# Mutating a minibinder against an Oscillospiraceae protein with a PD1-like motif

The target was a predicted DNA-binding protein with a PD1-like DNA-binding motif, from Oscillospiraceae.

Target sequence: MPAIMNHKIGRLLAIRLGPGEDLLRGILESCQKYDFQNAALLSGIGSLKEVRIFNECLMSTTGEEIVYGYDQEPRAWGGRQGVMELCSVKGTVYTSPNGKSTHDLHVAFSNSAGTVLGGRLAEGSLVNLTAEIVIGELL

Starting minibinder sequence: GGTTATYKVEPKPDGTVGIRMRLRDNEGPGKMYLEVTYRIREEDKELQKKIEEAFKKLAEKAPKMSYDEAVKELEKIREEVRKARS

The two are predicted to dock like this:
Amino acid sequence: MPAIMNHKIGRLLAIRLGPGEDLLRGILESCQKYDFQNAALLSGIGSLKEVRIFNECLMSTTGEEIVYGYDQEPRAWGGRQGVMELCSVKGTVYTSPNGKSTHDLHVAFSNSAGTVLGGRLAEGSLVNLTAEIVIGELL
Amino acid sequence: GGTTATYKVEPKPDGTVGIRMRLRDNEGPGKMYLEVTYRIREEDKELQKKIEEAFKKLAEKAPKMSYDEAVKELEKIREEVRKARS
């Protein structure tokens, strides 16, 4: 038998992050600002210039951190798409009354060759042009 | 050639050691890069040496590799590290 949680959707929060903003931090801070204690990401797309992901527990101490990025501004590449497309950011955010957040967020993104990659979203994933995210309050 | 590979071993204040490999595509659009970092407890010397040796070998070979080839080699190292800790 699956575990079933029956929620109502409360408010919806649509946010747009701009160049250089941190994807994870922007999501967490928006939930905190509007006092969303239990939230689900309903949609999240955009473009990223650097993606930091963390693979769960490959090691006894800290795990494995991976960064994908570009040393040059992607728009300067002779017409080729050089940015990473944020195809999906999904998961849940729980923010306690004292402002501490826990989250379980994953991303799927593509590179310039169309390969789709992904993993657990880490702090330090930076927006290229925009990221547009819709967050639903779970009551 | 085609790929620049550098690695760095950096003791951290908390008693761990950071071991980082960075691959950079010298030929591709945007000078793409991939960076993998392990954080290892100081007492895990055998694992630390295994990672350092593997990263050193890749750094020596990478200038003769395409970026895609170097990334595949780094993925093999990641798998070997995973096996070493299972």

Every structure, and every verdict on whether a mutation strengthened, weakened or preserved binding, was computed rather than measured.

## 1. R41L and R78Y

Applied to the starting design, which served as the first baseline, R41L and R78Y were predicted to be highly detrimental to binding. The binder's R41, on its third strand, had rested against target T61, while R78, on its second helix, had formed a salt bridge with target E64. The variant could not be placed reliably on the target. Losing positive charge near E64 was a plausible cause, though the mutations were not tested separately.

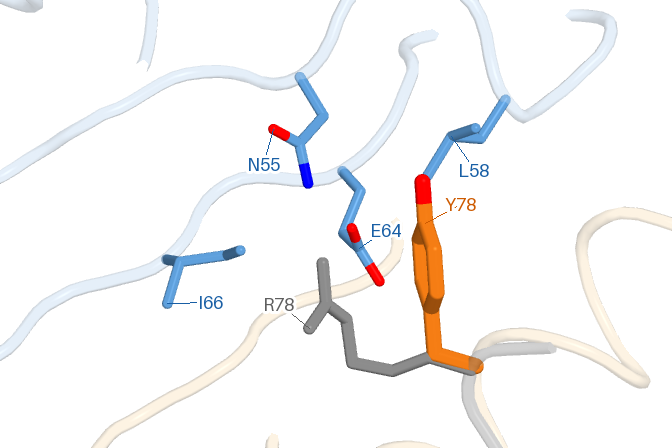
R78Y laid onto the earlier design's pose, with the old side chain in gray, the new one in orange and target N55, L58, E64 and I66 in blue. These views use one predicted model apiece and draw its polar contacts as dashes; the text follows the consensus of the predictions, so the two can differ.

## 2. L34E and V36F

Put simply, L34E and V36F were predicted to make the binder stick much less tightly. On the binder's third strand, L34 had touched target Y68, and V36 had lain against target E64 and I66. No dependable bound structure emerged for the variant. A charge in a hydrophobic contact, a ring in a space that suited valine, or both could have been responsible.

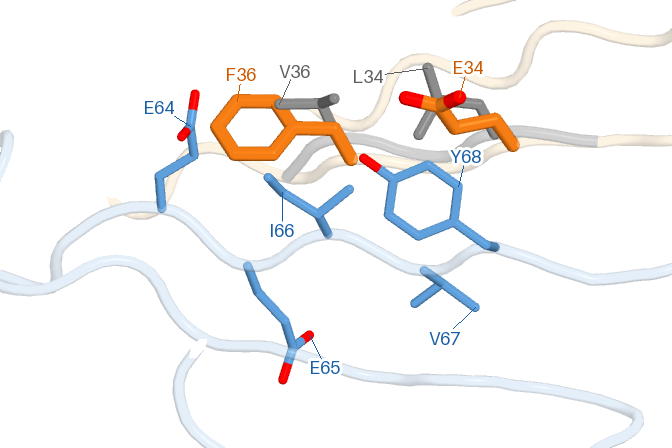
L34E and V36F laid onto the earlier pose, beside target residues E64 through Y68.

## 3. L34I

L34I, when placed in the baseline, shifted predicted binding favorably. Leucine had reached only target Y68, whereas isoleucine touched I66 as well. Isoleucine is the same size but branches closer to the backbone, a shape that suits strands and probably fitted this hydrophobic patch better. The variant became the new baseline.

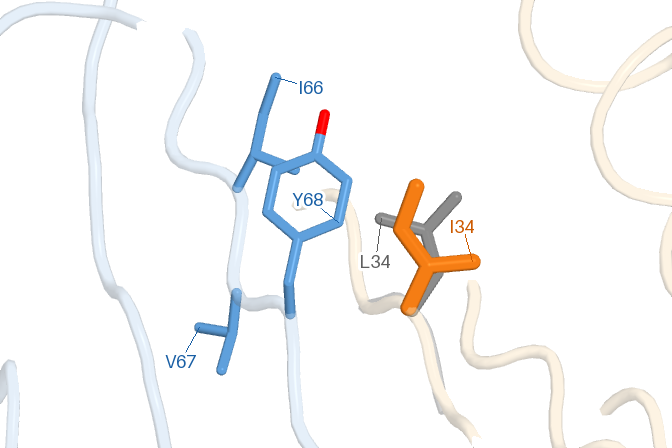
L34I beside target I66, V67 and Y68.

## 4. Y33F and R82K

Compared with the baseline, the predicted outcome for Y33F with R82K was a gain. On the third strand, phenylalanine gave up tyrosine's hydrogen bond to target E50 but kept the backbone bond to G69, and its packing spread from target G69 and Y70 to V67, Y68 and D71. On the second helix, R82 had formed a salt bridge with target E64, while lysine found no lasting partner.

Broader ring packing was a plausible explanation, but neither mutation was isolated. Both were carried forward.

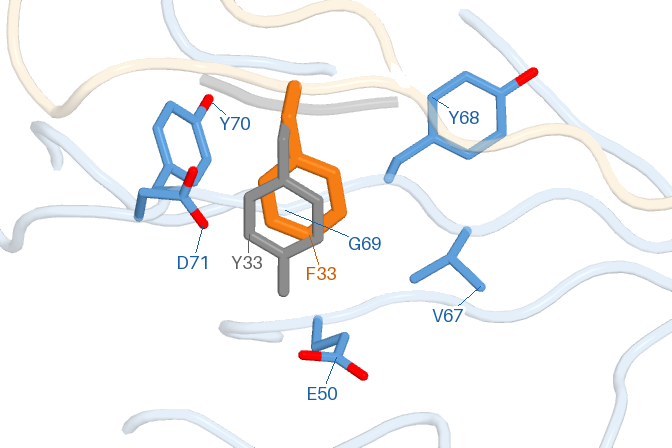
Y33F with target E50 and residues V67 through D71.

## 5. K31E

In this binder, K31E was predicted to be very harmful to binding. K31, in the loop before the third strand, had made a backbone hydrogen bond with target D71 and leaned against D71 and Q72. With glutamate there, the binding arrangement became uncertain. The reversal likely put a repelling negative charge beside D71, and the baseline kept its lysine.

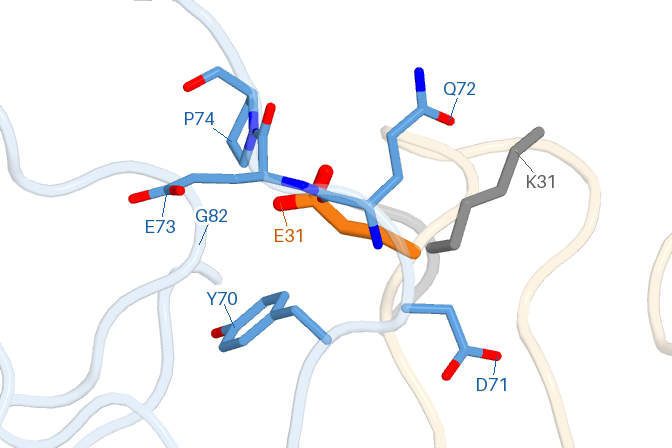
K31E laid onto the earlier pose, near target D71, Q72 and E73.

## 6. M32W

M32W was expected to make the binder hold on far less tightly. Methionine, at the start of the third strand, had touched target Y70 and N111, but tryptophan kept only Y70. Binder G30 lost its backbone bonds to target D71 and Q72, and binder F33 lost contact with target Y68.

New contacts did not compensate: binder Y38 met target L58, binder Y67 met target N111, and binder D68 hydrogen-bonded to target T115. The bulky ring seemed to have shifted the binder's seating.

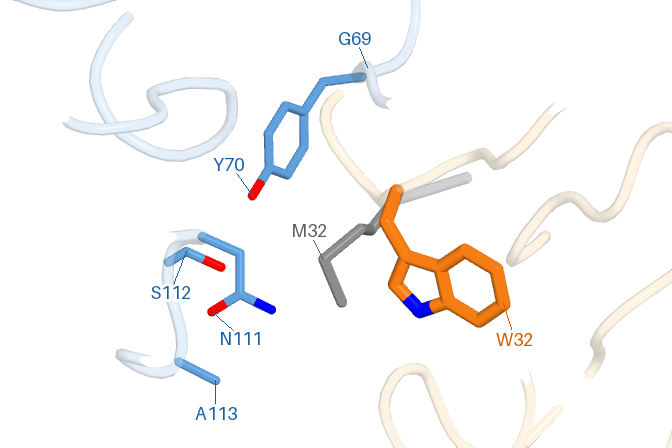
M32W among target Y70, N111, S112 and A113.

## 7. F33L

Introducing F33L into the baseline shifted computed binding sharply for the worse. Leucine retained the backbone bond to target G69 and contact with G69, Y70 and D71, but no longer reached V67 or Y68. Binder G30 also lost its backbone bond to target Q72. Hydrophobicity alone apparently could not replace the broad, flat ring.

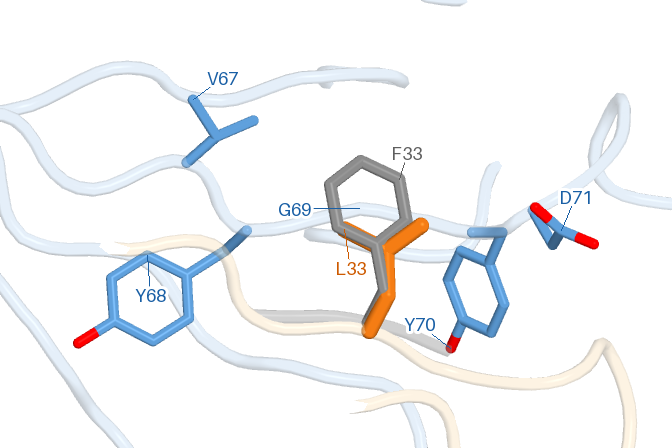
F33L alongside target residues V67 through D71.

## 8. R22D

Against the baseline, the modelled result of R22D was a large loss. R22 had reached from the binder's second strand to form a salt bridge with target D71, and the aspartate variant yielded no trustworthy complex. The swap presumably turned an attraction into a repulsion.

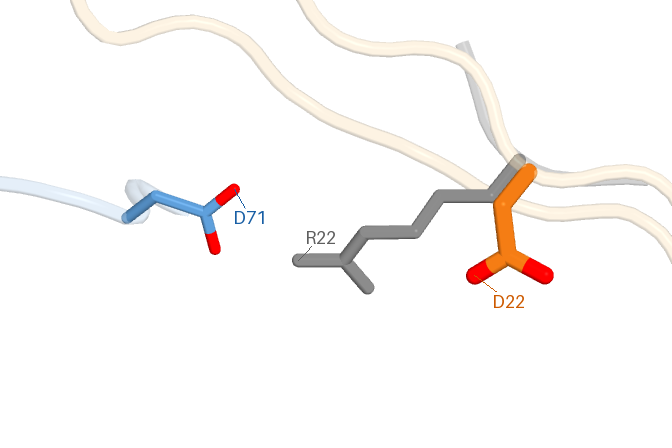
R22D laid onto the earlier pose, with target D71.

## 9. F33Y and I34L

Applied together, F33Y and I34L were predicted to be detrimental to binding. Tyrosine regained its hydrogen bond to target E50 and kept the backbone bond to G69, but its packing shrank to G69 alone. Leucine held target Y68 and let go of I66, and binder G30 lost its backbone bond to target Q72.

These reversions left K82 in place, so the result supported F33 and I34 as a pair. Their wider packing appeared to be worth more than the bond to E50.

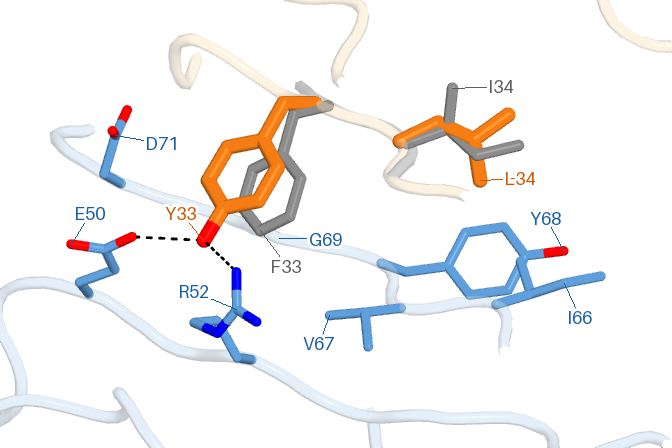
F33Y and I34L near target E50, I66, Y68 and G69, with the old binder laid onto the new pose.

## 10. G30I and I40T

In plain terms, G30I with I40T loosened the binder's predicted grip. The loop glycine had made backbone hydrogen bonds with target D71 and Q72, which isoleucine traded for contact with Y70, Q81 and G82. Binder K31 also slipped away from target Q72. On the third strand, position 40 touched target T62 before and after, now joined by binder Y38. The loop may have needed glycine's flexibility, although I40T could have contributed.

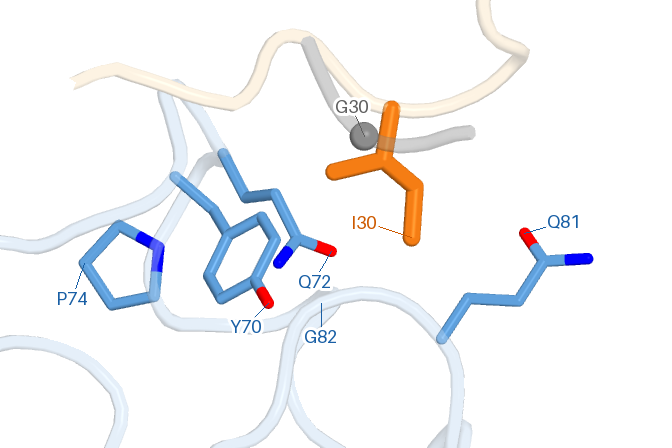
G30I with target Y70, Q72, Q81 and G82.

## 11. R22L

Placed in the baseline, R22L moved predicted binding in an unfavorable direction. The salt bridge to target D71 disappeared, leucine made no persistent contact, and binder R24 stopped resting against D71. The penalty was smaller than for R22D, consistent with a lost attraction costing less than an added repulsion on top of that loss.

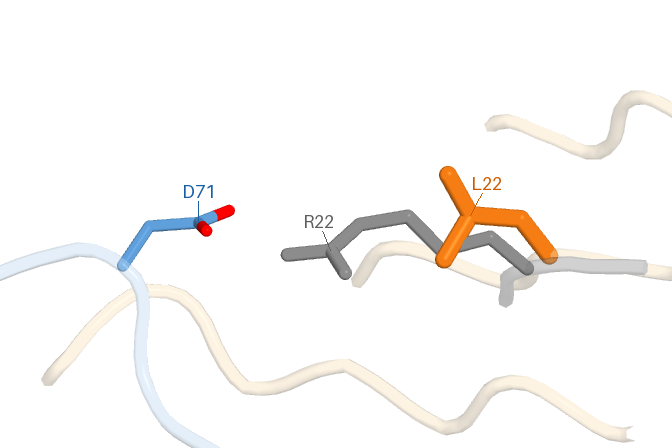
R22L and target D71.

## 12. I34F

For I34F, the computed outcome relative to the baseline was a heavy loss. Phenylalanine touched target I66 and Y68 just as isoleucine had, but binder V36 lost its contact with I66. The larger ring may have crowded its neighbor on the same face of the strand, suggesting that this site suited a compact side chain.

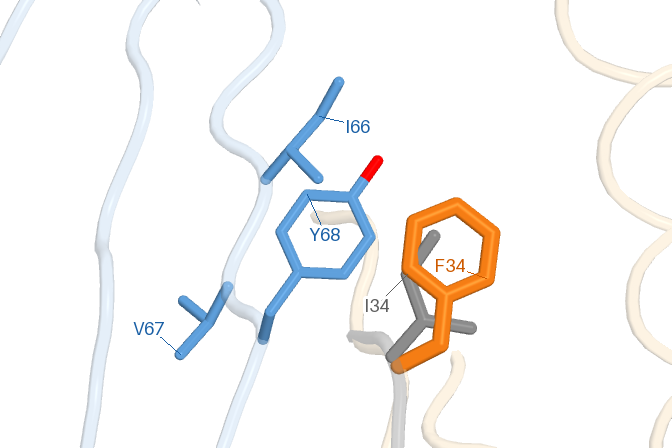
I34F beside target I66, V67 and Y68.

## 13. F33E

F33E was predicted to be severely detrimental to this binder's hold on the target. The ring had lain along target V67 through D71, and with glutamate in its place no convincing bound arrangement was found. The mutation probably did double damage, removing a wide packing surface and bringing negative charge near target E50 and D71.

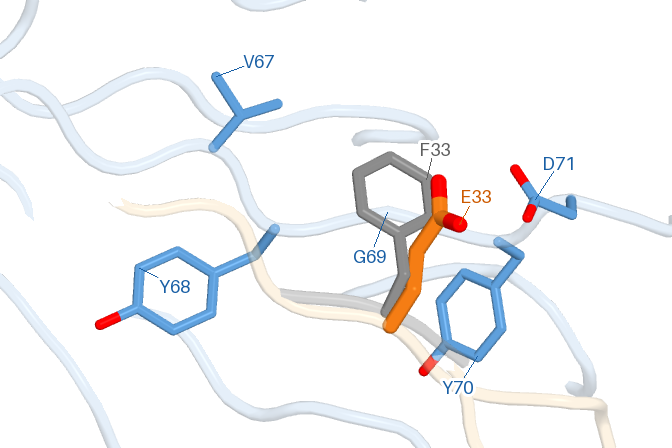
F33E laid onto the earlier pose, along target residues V67 through D71.

## 14. E35Y

Put simply, E35Y was expected to make the binder stick less tightly. E35, midway along the third strand, had made a backbone hydrogen bond with target V67. Tyrosine preserved that bond and also lay against V67, so the contacts did not explain the decline.

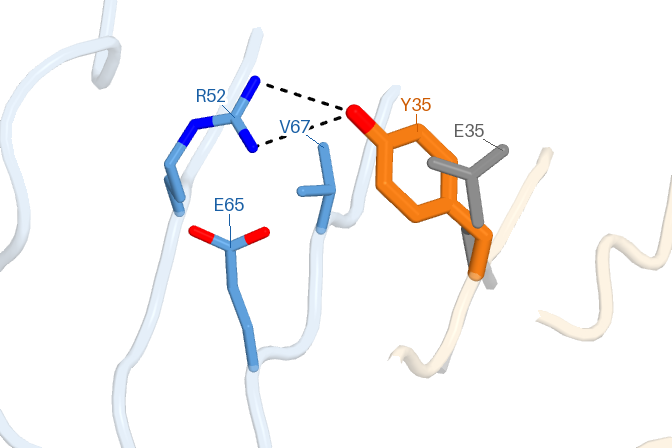
E35Y with target R52, E65 and V67.

## 15. R24E and K31Y

Adding R24E and K31Y to the baseline pushed modelled binding strongly downward. On the binder's second strand, R24 had touched target D71, and glutamate now put a like charge close to it. Tyrosine at 31 kept the backbone bond to D71 and the contact with Q72, but exchanged packing against D71 for target W77. Binder G30 lost its backbone bonds to D71 and Q72. Repulsion was a likely factor, though the two mutations' effects could not be separated.

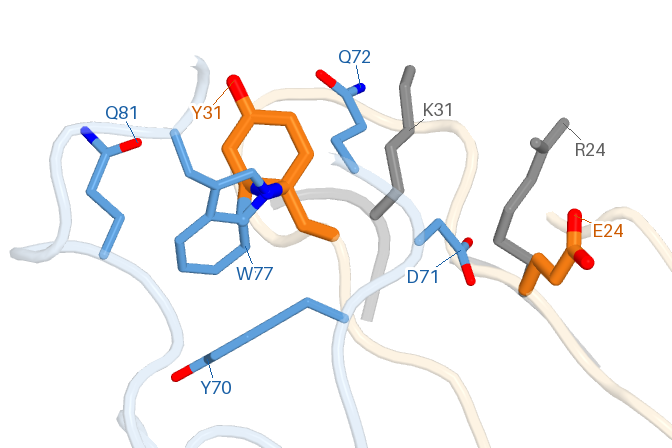
K31Y and R24E near target D71, Q72 and W77.

## 16. E35Q

With the baseline as the comparison, the predicted outcome for E35Q was a gain. Glutamine made the same backbone bond to target V67 as glutamate, so the contacts offered no explanation. Shedding a negative charge near the target's acidic E64 and E65 may have helped. Tyrosine had also removed that charge and fared worse, however, so size or shape presumably mattered too. E35Q joined the baseline.

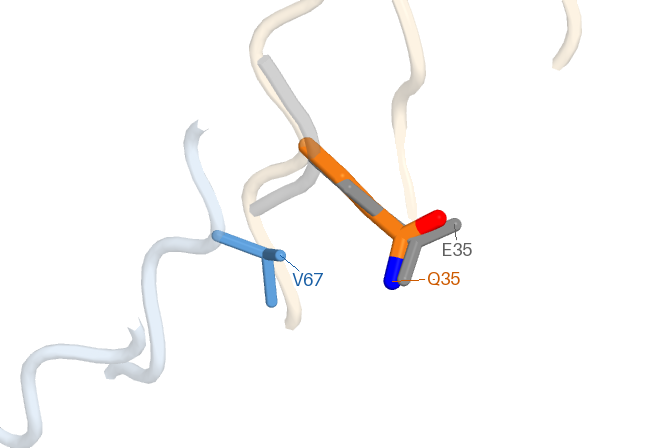
E35Q and target V67.

## 17. M32L

Applied to the updated baseline, M32L was predicted to be highly damaging to binding. Like tryptophan, leucine maintained contact with target Y70 but missed N111. Methionine's long, flexible, unbranched side chain seemed able to span both in a way that neither a branched chain nor a large ring could.

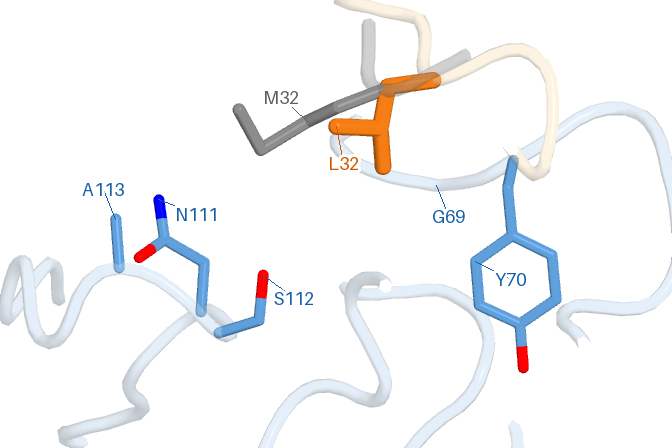
M32L among target Y70, N111, S112 and A113.

## 18. F33G

F33G was predicted to leave the binder far less tightly attached. Glycine removed the side chain that had covered target V67 through D71, and the variant had no reliable position on the target. Besides giving up that packing, glycine may have made the strand too flexible to pair well.

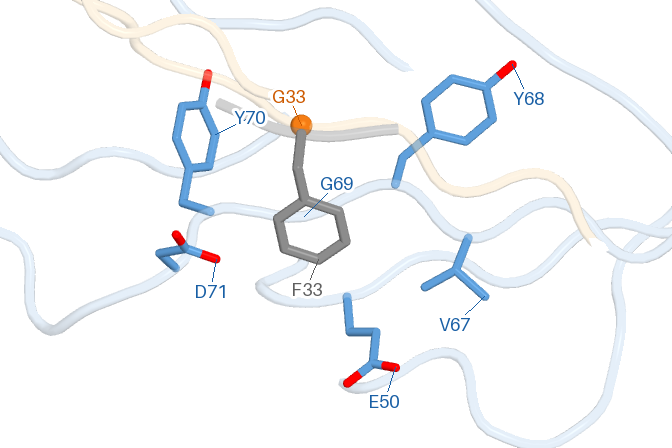
F33G laid onto the earlier pose, with target E50 and residues V67 through D71.

## 19. R22A and G30E

Set against the baseline, the computed result of R22A with G30E was a loss. Alanine gave up the salt bridge to target D71 and made no stable contact in return. Glutamate at 30 touched target Y70 and hydrogen-bonded to S112, but glycine's backbone bonds to D71 and Q72 were gone, and binder P29 parted from target W77. Either mutation could have been costly, since each removed a link to D71.

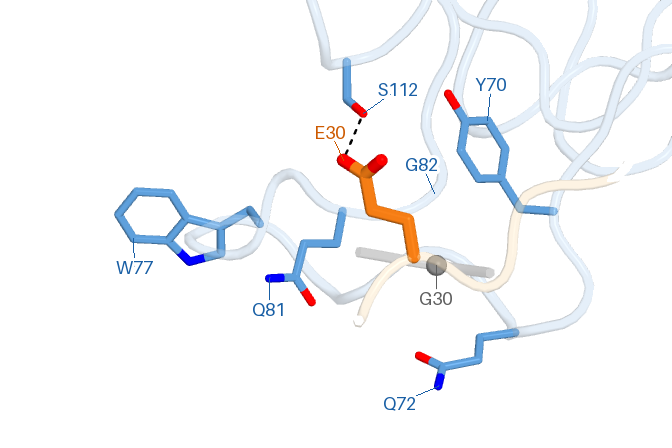
G30E with target Y70, Q72, W77 and S112.

## The final design and what the target wants

The best design was variant 16, which carried Y33F, L34I, E35Q and R82K. Its predicted binding was far better than that of the starting design, and its interface was modelled with confidence.

Final sequence: GGTTATYKVEPKPDGTVGIRMRLRDNEGPGKMFIQVTYRIREEDKELQKKIEEAFKKLAEKAPKMSYDEAVKELEKIREEVKKARS

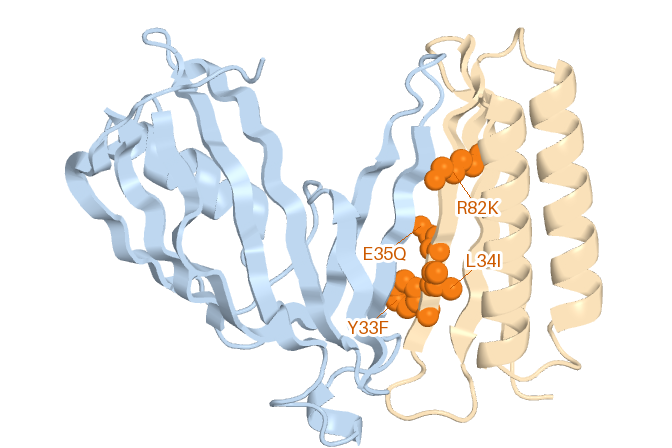
The whole final complex, with the target in pale blue, the binder in pale orange and the side chains that differ from the start as orange spheres.

The predictions favored a binder that paired a strand with the target's own. Binder F33, Q35, T37 and R39 made backbone hydrogen bonds with target G69, V67, E65 and G63, respectively. Binder G30 and K31 extended that pairing to target D71 and Q72, and both variants that replaced the glycine lost its bonds.

Along this strand, the predictions favored specific shapes: flexible methionine at 32 to span target Y70 and N111, phenylalanine at 33 to cover V67 through D71, and compact isoleucine at 34 against I66 and Y68, with room for binder V36 beside it. At 35, neutral glutamine was preferred to glutamate or tyrosine.

Around the strand, they favored positive charge facing the target's acids. Binder R22 and R24 formed salt bridges with target D71, with binder K31 close by, and binder R78 did the same with target E64. The evidence for R24 and R78 came only from paired mutations.

The changes to avoid, by these predictions, were acidic residues near target D71, large rings at binder positions 32, 34 and 35, leucine at 32, and loss of the ring at 33. New contacts elsewhere did not rescue variants that disturbed this central set.